# Substitutions in a minibinder against ribosomal RNA methyltransferase H

The target was ribosomal RNA large subunit methyltransferase H from Sphingopyxis alaskensis.

Target sequence: MLLHIIARGRIGRGPEAELVERYMKRVTWAQKISELPDTGGRVPAAAAGSRTILLDEGGEQMSSLEFANLLENWRDGGVREARFCIGAADGFTPDERKGADKVIAFGRATWPHLMARAMLAEQLWRATSIIAGHPYHREGRQ

Starting minibinder, 73 residues: NYLFLMSKEEFIKLLKKRIKDEGVEYTEKEFKLVLRAVDDFDFSKKHSEDDYDIFITFLTNFLRDWAGEDKNQ

The site on the target comprised a helical stretch from Pro15 to Arg26, another from Met115 to Arg126, and a loop bearing Trp111. It combined hydrophobic side chains, including Leu19, Met115 and Met119, with charged ones such as Glu16, Arg22 and Glu122. The binder faced it with its second and third helices.

All structures and changes in binding described here were computational predictions, and none was checked by experiment. Each trial was made on the best design so far and compared with it.

## Trial 1: Ile54 to Phe

Changing Ile54 to Phe in the binder's third helix left predicted affinity about the same. Isoleucine lay against the target's Trp111, and the larger ring also reached Phe106 and Met119. The added contact brought no evident benefit, so Ile54 stayed.

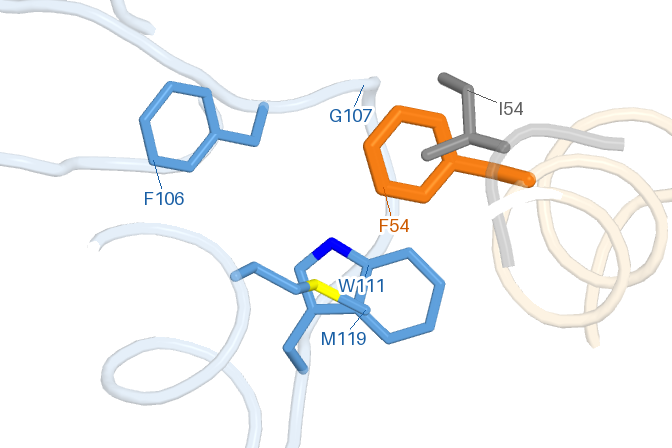
Ile54 to Phe, with the old side chain in gray, the new one in orange, and target residues including Phe106, Trp111 and Met119 in blue. The close-ups each come from a single predicted structure, whose polar contacts are dashed; the text goes by what most predictions agree on, which may be fewer bonds.

## Trial 2: Asp51 to Arg and Phe58 to Ser

Predicted affinity was far lower with Asp51 to Arg and Phe58 to Ser, both in the third helix. Asp51 had hydrogen-bonded to the target backbone at Arg108 and Ala109, while Phe58 had nestled among Leu19, Met115, Ala118, Met119 and Glu122. The variant could not be placed reliably and was dropped. Trading a large hydrophobic ring for a small polar group was a likely cause, although the two substitutions were not separated.

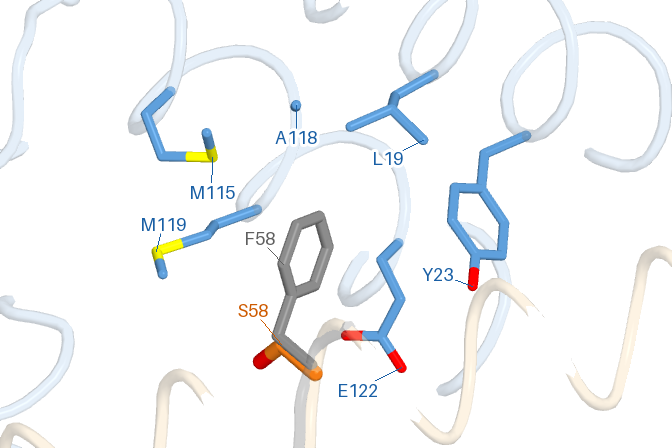
Phe58 to Ser, overlaid on the earlier design's pose, with target residues including Leu19, Met115 and Met119.

## Trial 3: Phe58 to Trp

On its own, Phe58 to Trp lowered predicted affinity. Of the phenylalanine's target partners, tryptophan retained only Met119. The binder shifted, its Leu33 losing contact with the target's Glu18 and its Phe62 with Arg22. The bulkier ring apparently did not fit easily in this version of the interface, and Phe58 was kept.

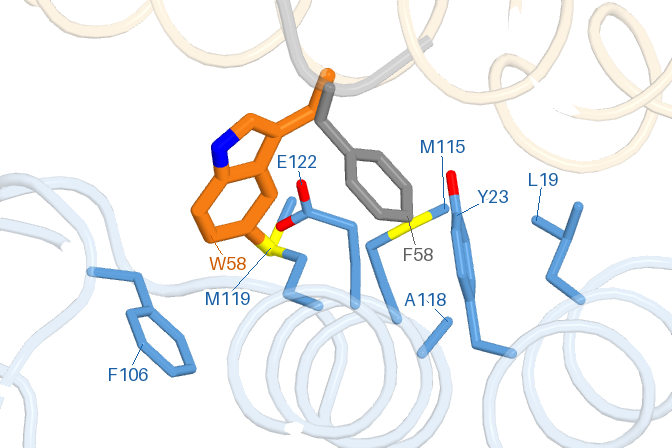
Phe58 to Trp among target residues including Leu19, Met115, Met119 and Glu122.

## Trial 4: Ala37 to Tyr

Ala37 to Tyr, in the second helix, gave lower predicted affinity. Alanine had only grazed the target, whereas tyrosine pressed against Glu16, Leu19, Met115 and Ala118 and hydrogen-bonded to the Met115 backbone. Elsewhere, the binder's Phe62 parted from the target's Arg22, and its Asp65 from Trp125 and Glu122. Making room for tyrosine may have cost the third helix more than the new contacts repaid. Ala37 remained.

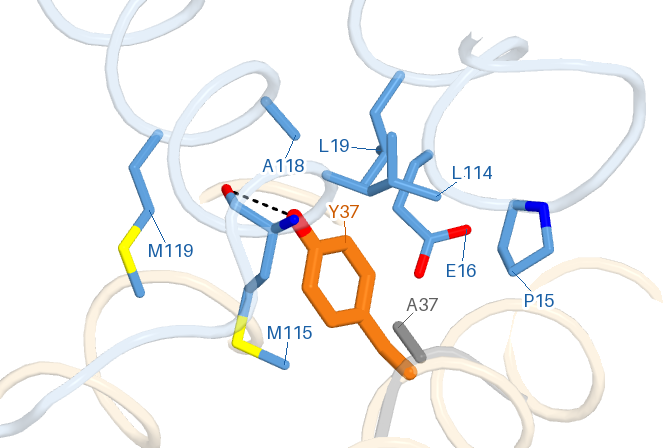
Ala37 to Tyr beside target residues including Glu16, Leu19, Met115 and Ala118.

## Trial 5: Arg36 to Ser and Phe58 to Asp

Combining Arg36 to Ser with Phe58 to Asp made predicted affinity far lower. Arg36, in the second helix, had rested on the target's Pro15 and formed a salt bridge with Glu18. No dependable model of the new complex emerged. Losing the bridge, replacing the ring at position 58 with a charge near the target's Glu122, or both could have been responsible. Neither substitution was kept.

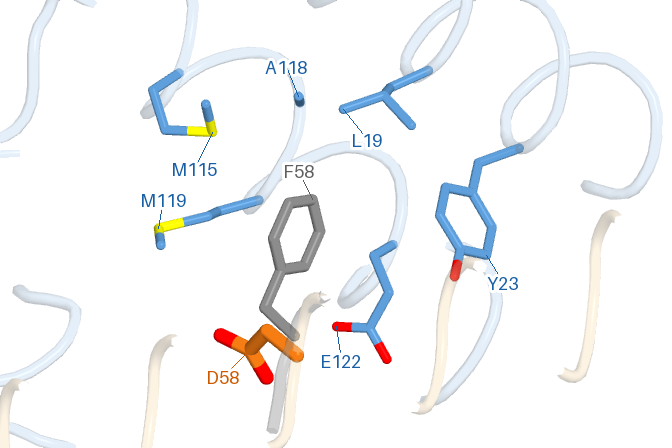
Phe58 to Asp, overlaid on the earlier design's pose, with target residues including Leu19, Met119 and Glu122.

## Trial 6: Trp66 to Phe

With Trp66 to Phe in the third helix, predicted affinity was far higher. Tryptophan had lain against the target's Arg22 and Arg26. Phenylalanine held both contacts and added Tyr23, while the binder's Glu69 gained a salt bridge with Arg22. The smaller ring probably settled more snugly against this target helix while still offering the arginines an aromatic surface. Phe66 was carried forward.

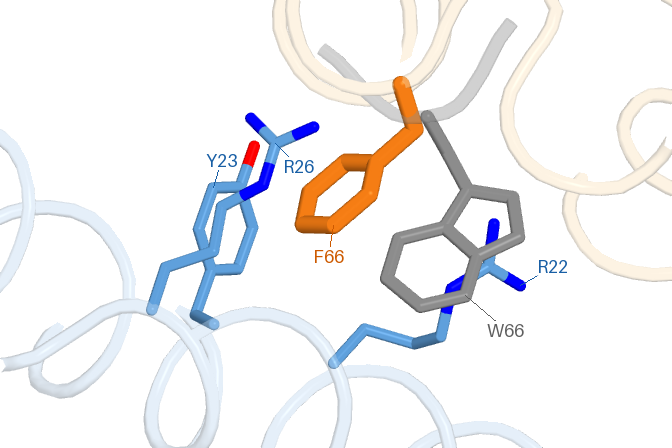
Trp66 to Phe next to the target's Arg22, Tyr23 and Arg26.

## Trial 7: Tyr2 to Lys

Tyr2 to Lys made little difference to predicted affinity. Neither side chain made lasting contact with the target from this loop at the binder's amino terminus, and the substitution was set aside.

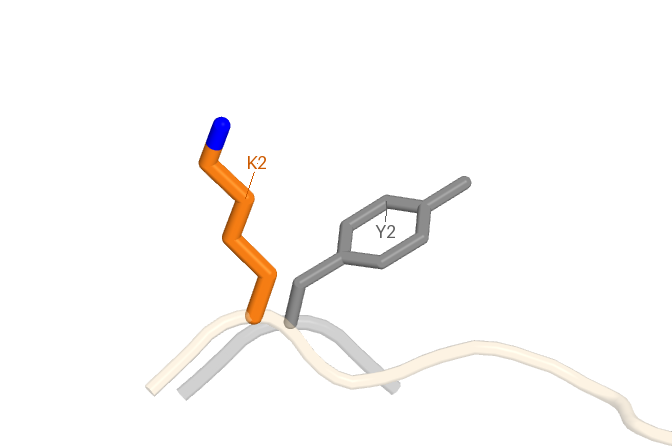
Tyr2 to Lys, with no target residue near enough to be drawn.

## Trial 8: Glu30 to Asn

Predicted affinity rose with Glu30 to Asn in the second helix. The glutamate's salt bridge with the target's Arg22 became a hydrogen bond, and the binder's Glu69 also lost its bridge to that arginine. A tally of charge pairs would therefore have pointed the other way. The shorter side chain may have met Arg22 in a more comfortable geometry. Asn30 joined Phe66 in the best design so far.

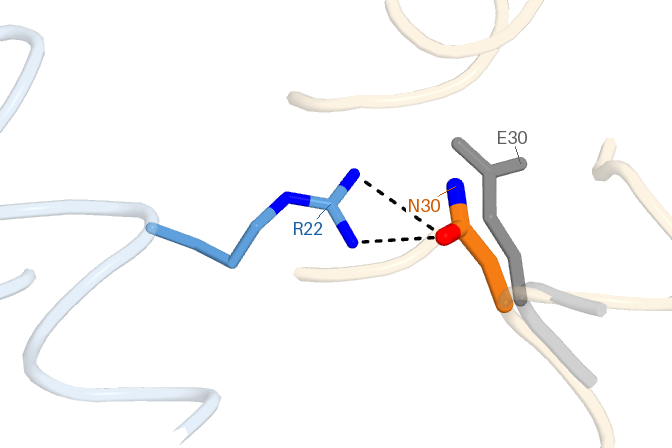
Glu30 to Asn beside the target's Arg22.

## Trial 9: Asp40 to Thr and Asp51 to Lys

Together, Asp40 to Thr and Asp51 to Lys gave higher predicted affinity. In the second helix, threonine preserved the contacts with the target's Pro15 and Glu16 while removing a negative charge close to Glu16. Asp51 had touched the target's Trp111 and hydrogen-bonded to the Arg108 backbone; lysine lay along Ala109 and Trp111 and bonded to the Thr110 backbone. The binder's Glu69 also regained its salt bridge with Arg22.

Relief of charge repulsion and a closer fit to the loop were both plausible, but neither substitution was tested alone. Both were carried forward.

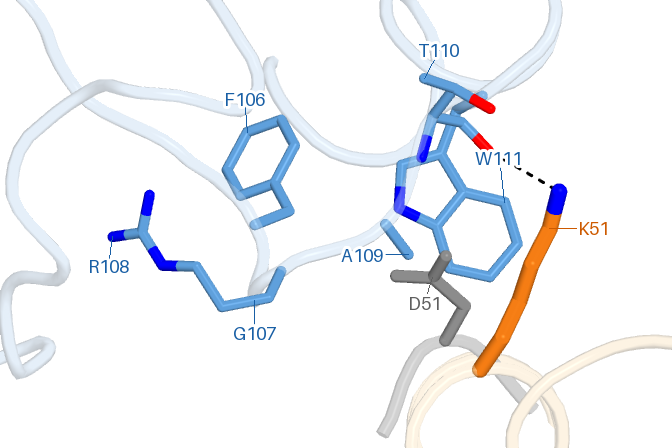
Asp51 to Lys with target residues including Arg108, Ala109, Thr110 and Trp111.

## Trial 10: Lys71 to His

Predicted affinity held roughly steady after Lys71 to His. This loop position near the binder's carboxyl terminus had no persistent target partner with either residue, so Lys71 was retained.

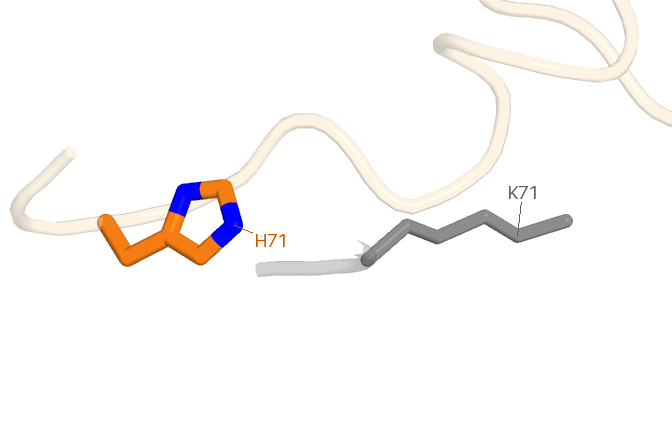
Lys71 to His, with the old binder overlaid on the new pose and no target residue close enough to show.

## Trial 11: Asn30 to Asp and Asn72 to Asp

The pair Asn30 to Asp and Asn72 to Asp left predicted affinity essentially unchanged and was not adopted. Asp30 turned the hydrogen bond with the target's Arg22 back into a salt bridge, while loop position 72 formed no stable contact before or after. Aspartate shares the charge of glutamate and the length of asparagine, which suggested that length mattered more than charge at position 30.

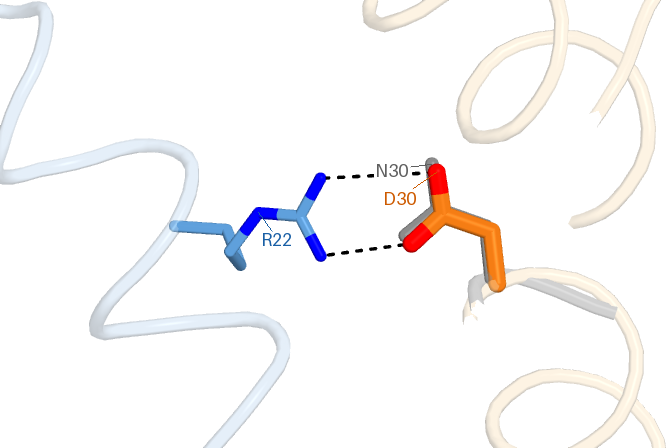
Asn30 to Asp beside the target's Arg22.

## Trial 12: Phe58 to Trp and Asp65 to Glu

Phe58 to Trp with Asp65 to Glu produced about the same predicted affinity. Tryptophan kept the target's Leu19, Ala118, Met119 and Glu122 as neighbors, exchanged Met115 for Tyr23, and hydrogen-bonded to Glu122. Further along the third helix, Glu65 reproduced the aspartate's contacts, including a hydrogen bond to the target's Tyr23 and a salt bridge with Arg126.

Tryptophan was thus tolerated here, unlike in trial 3. Either Glu65 or the substitutions adopted in between could have made the difference. The best design so far kept Phe58 and Asp65.

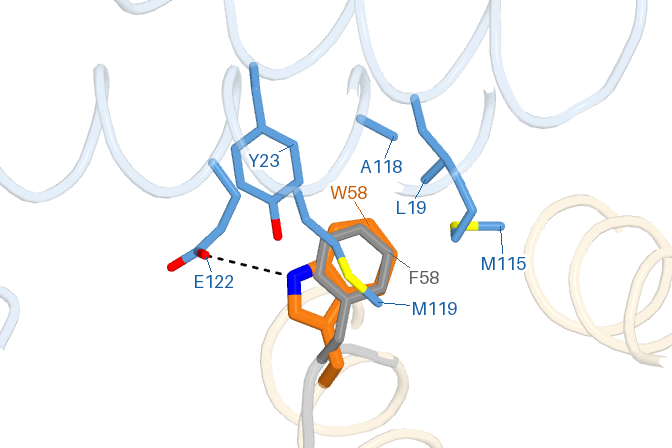
Phe58 to Trp among target residues including Leu19, Tyr23, Met119 and Glu122.

## Trial 13: Leu14 to Ala

Shortening Leu14 to Ala had no appreciable effect on predicted affinity. The position lay in the binder's first helix, where neither residue consistently touched the target. Leu14 stayed.

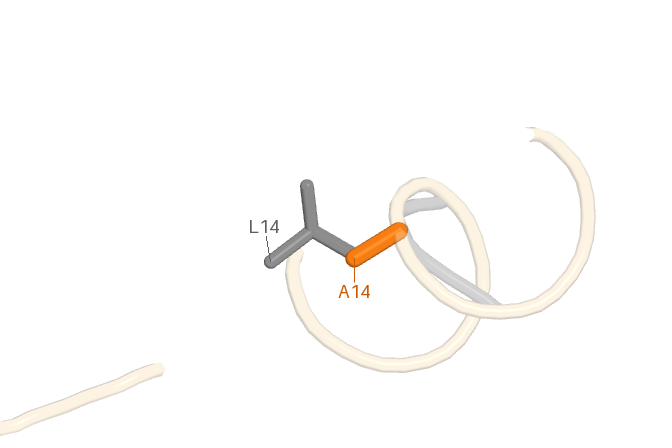
Leu14 to Ala, with no target residue within drawing range.

## Trial 14: Arg64 to Leu

After Arg64 to Leu, predicted affinity was much as before. Although it sat in the third helix directly beside Asp65, position 64 had no sustained target contact as either a charged or a hydrophobic residue. Arg64 was kept.

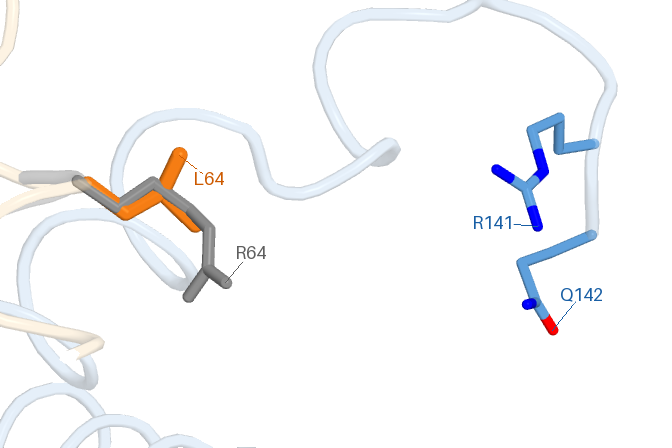
Arg64 to Leu with the target's Arg141 and Gln142.

## Trial 15: Phe58 to Glu and Asp65 to Tyr

Predicted affinity fell sharply with Phe58 to Glu and Asp65 to Tyr. The binder adopted a different pose, with Glu58 away from the hydrophobic patch and against the target loop from Gly107 to Ala109. Tyr65 only brushed the target's Gln142, giving up the aspartate's links to Tyr23, Arg26, Trp125 and Arg126. A charge probably suited the first position poorly, and tyrosine could not supply a salt bridge at the second, but their shares of the loss were unknown. Both were discarded.

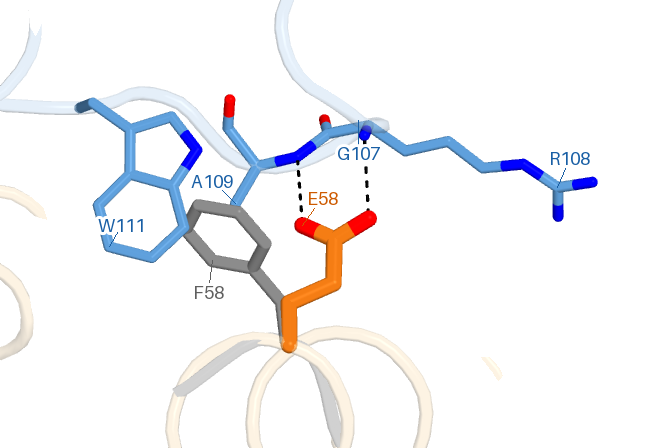
Phe58 to Glu, with the old binder overlaid on the new pose, beside the target's Gly107, Arg108, Ala109 and Trp111.

## Trial 16: Phe41 to His

Phe41 to His scarcely moved predicted affinity. From the loop after the second helix, phenylalanine had only skimmed the target's Trp111, and histidine held no regular contact. There was apparently little to lose, and Phe41 remained.

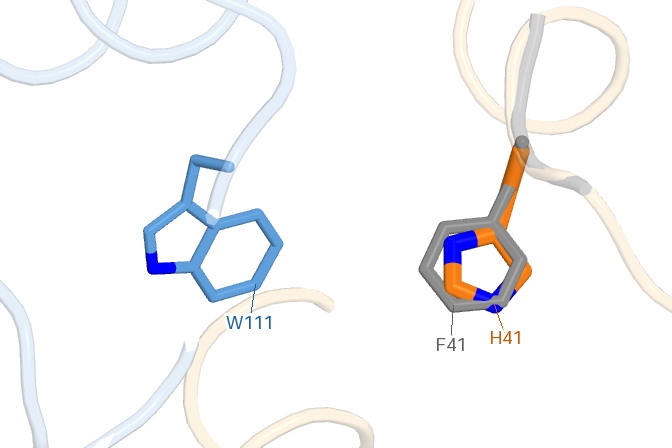
Phe41 to His near the target's Trp111.

## The final design and what the target favored

The best design overall came from trial 9 and carried Glu30 to Asn, Asp40 to Thr, Asp51 to Lys and Trp66 to Phe. Its predicted affinity was far higher than that of the starting design, and its interface was modelled with confidence.

Final sequence: NYLFLMSKEEFIKLLKKRIKDEGVEYTEKNFKLVLRAVDTFDFSKKHSEDKYDIFITFLTNFLRDFAGEDKNQ

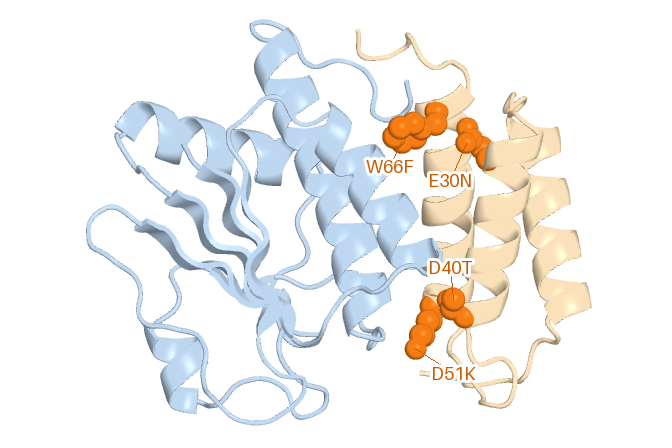
The whole final complex, with the target in pale blue, the binder in pale orange, and side chains that differ from the start as orange spheres.

The predictions favored a hydrophobic, largely aromatic face on the binder's third helix. Phe58 occupied the target patch around Leu19, Met115 and Met119, flanked by Ile54 and Phe55 against Trp111 and by Phe62 against Leu19, Arg22 and Tyr23. The clearest single preference was for phenylalanine over tryptophan at position 66. Leu33 extended this face from the second helix, although it, Phe55 and Phe62 were never varied.

Around that core, the models favored a short polar residue, Asn or Asp, at position 30 facing the target's Arg22. They also favored the combination of neutral Thr40 beside Glu16 and Lys51 along the Trp111 loop. The best design retained salt bridges from Arg36 to the target's Glu18 and from Asp65 to Arg126, the latter also within reach of glutamate.

The predictions argued against tyrosine at position 37 and against small polar or acidic residues at position 58, though the latter were only tried alongside other substitutions. Tryptophan at 58 was at best neutral. The substitutions tried at positions 2, 14, 41, 64, 71 and 72, which had little or no target contact, offered no predicted gain.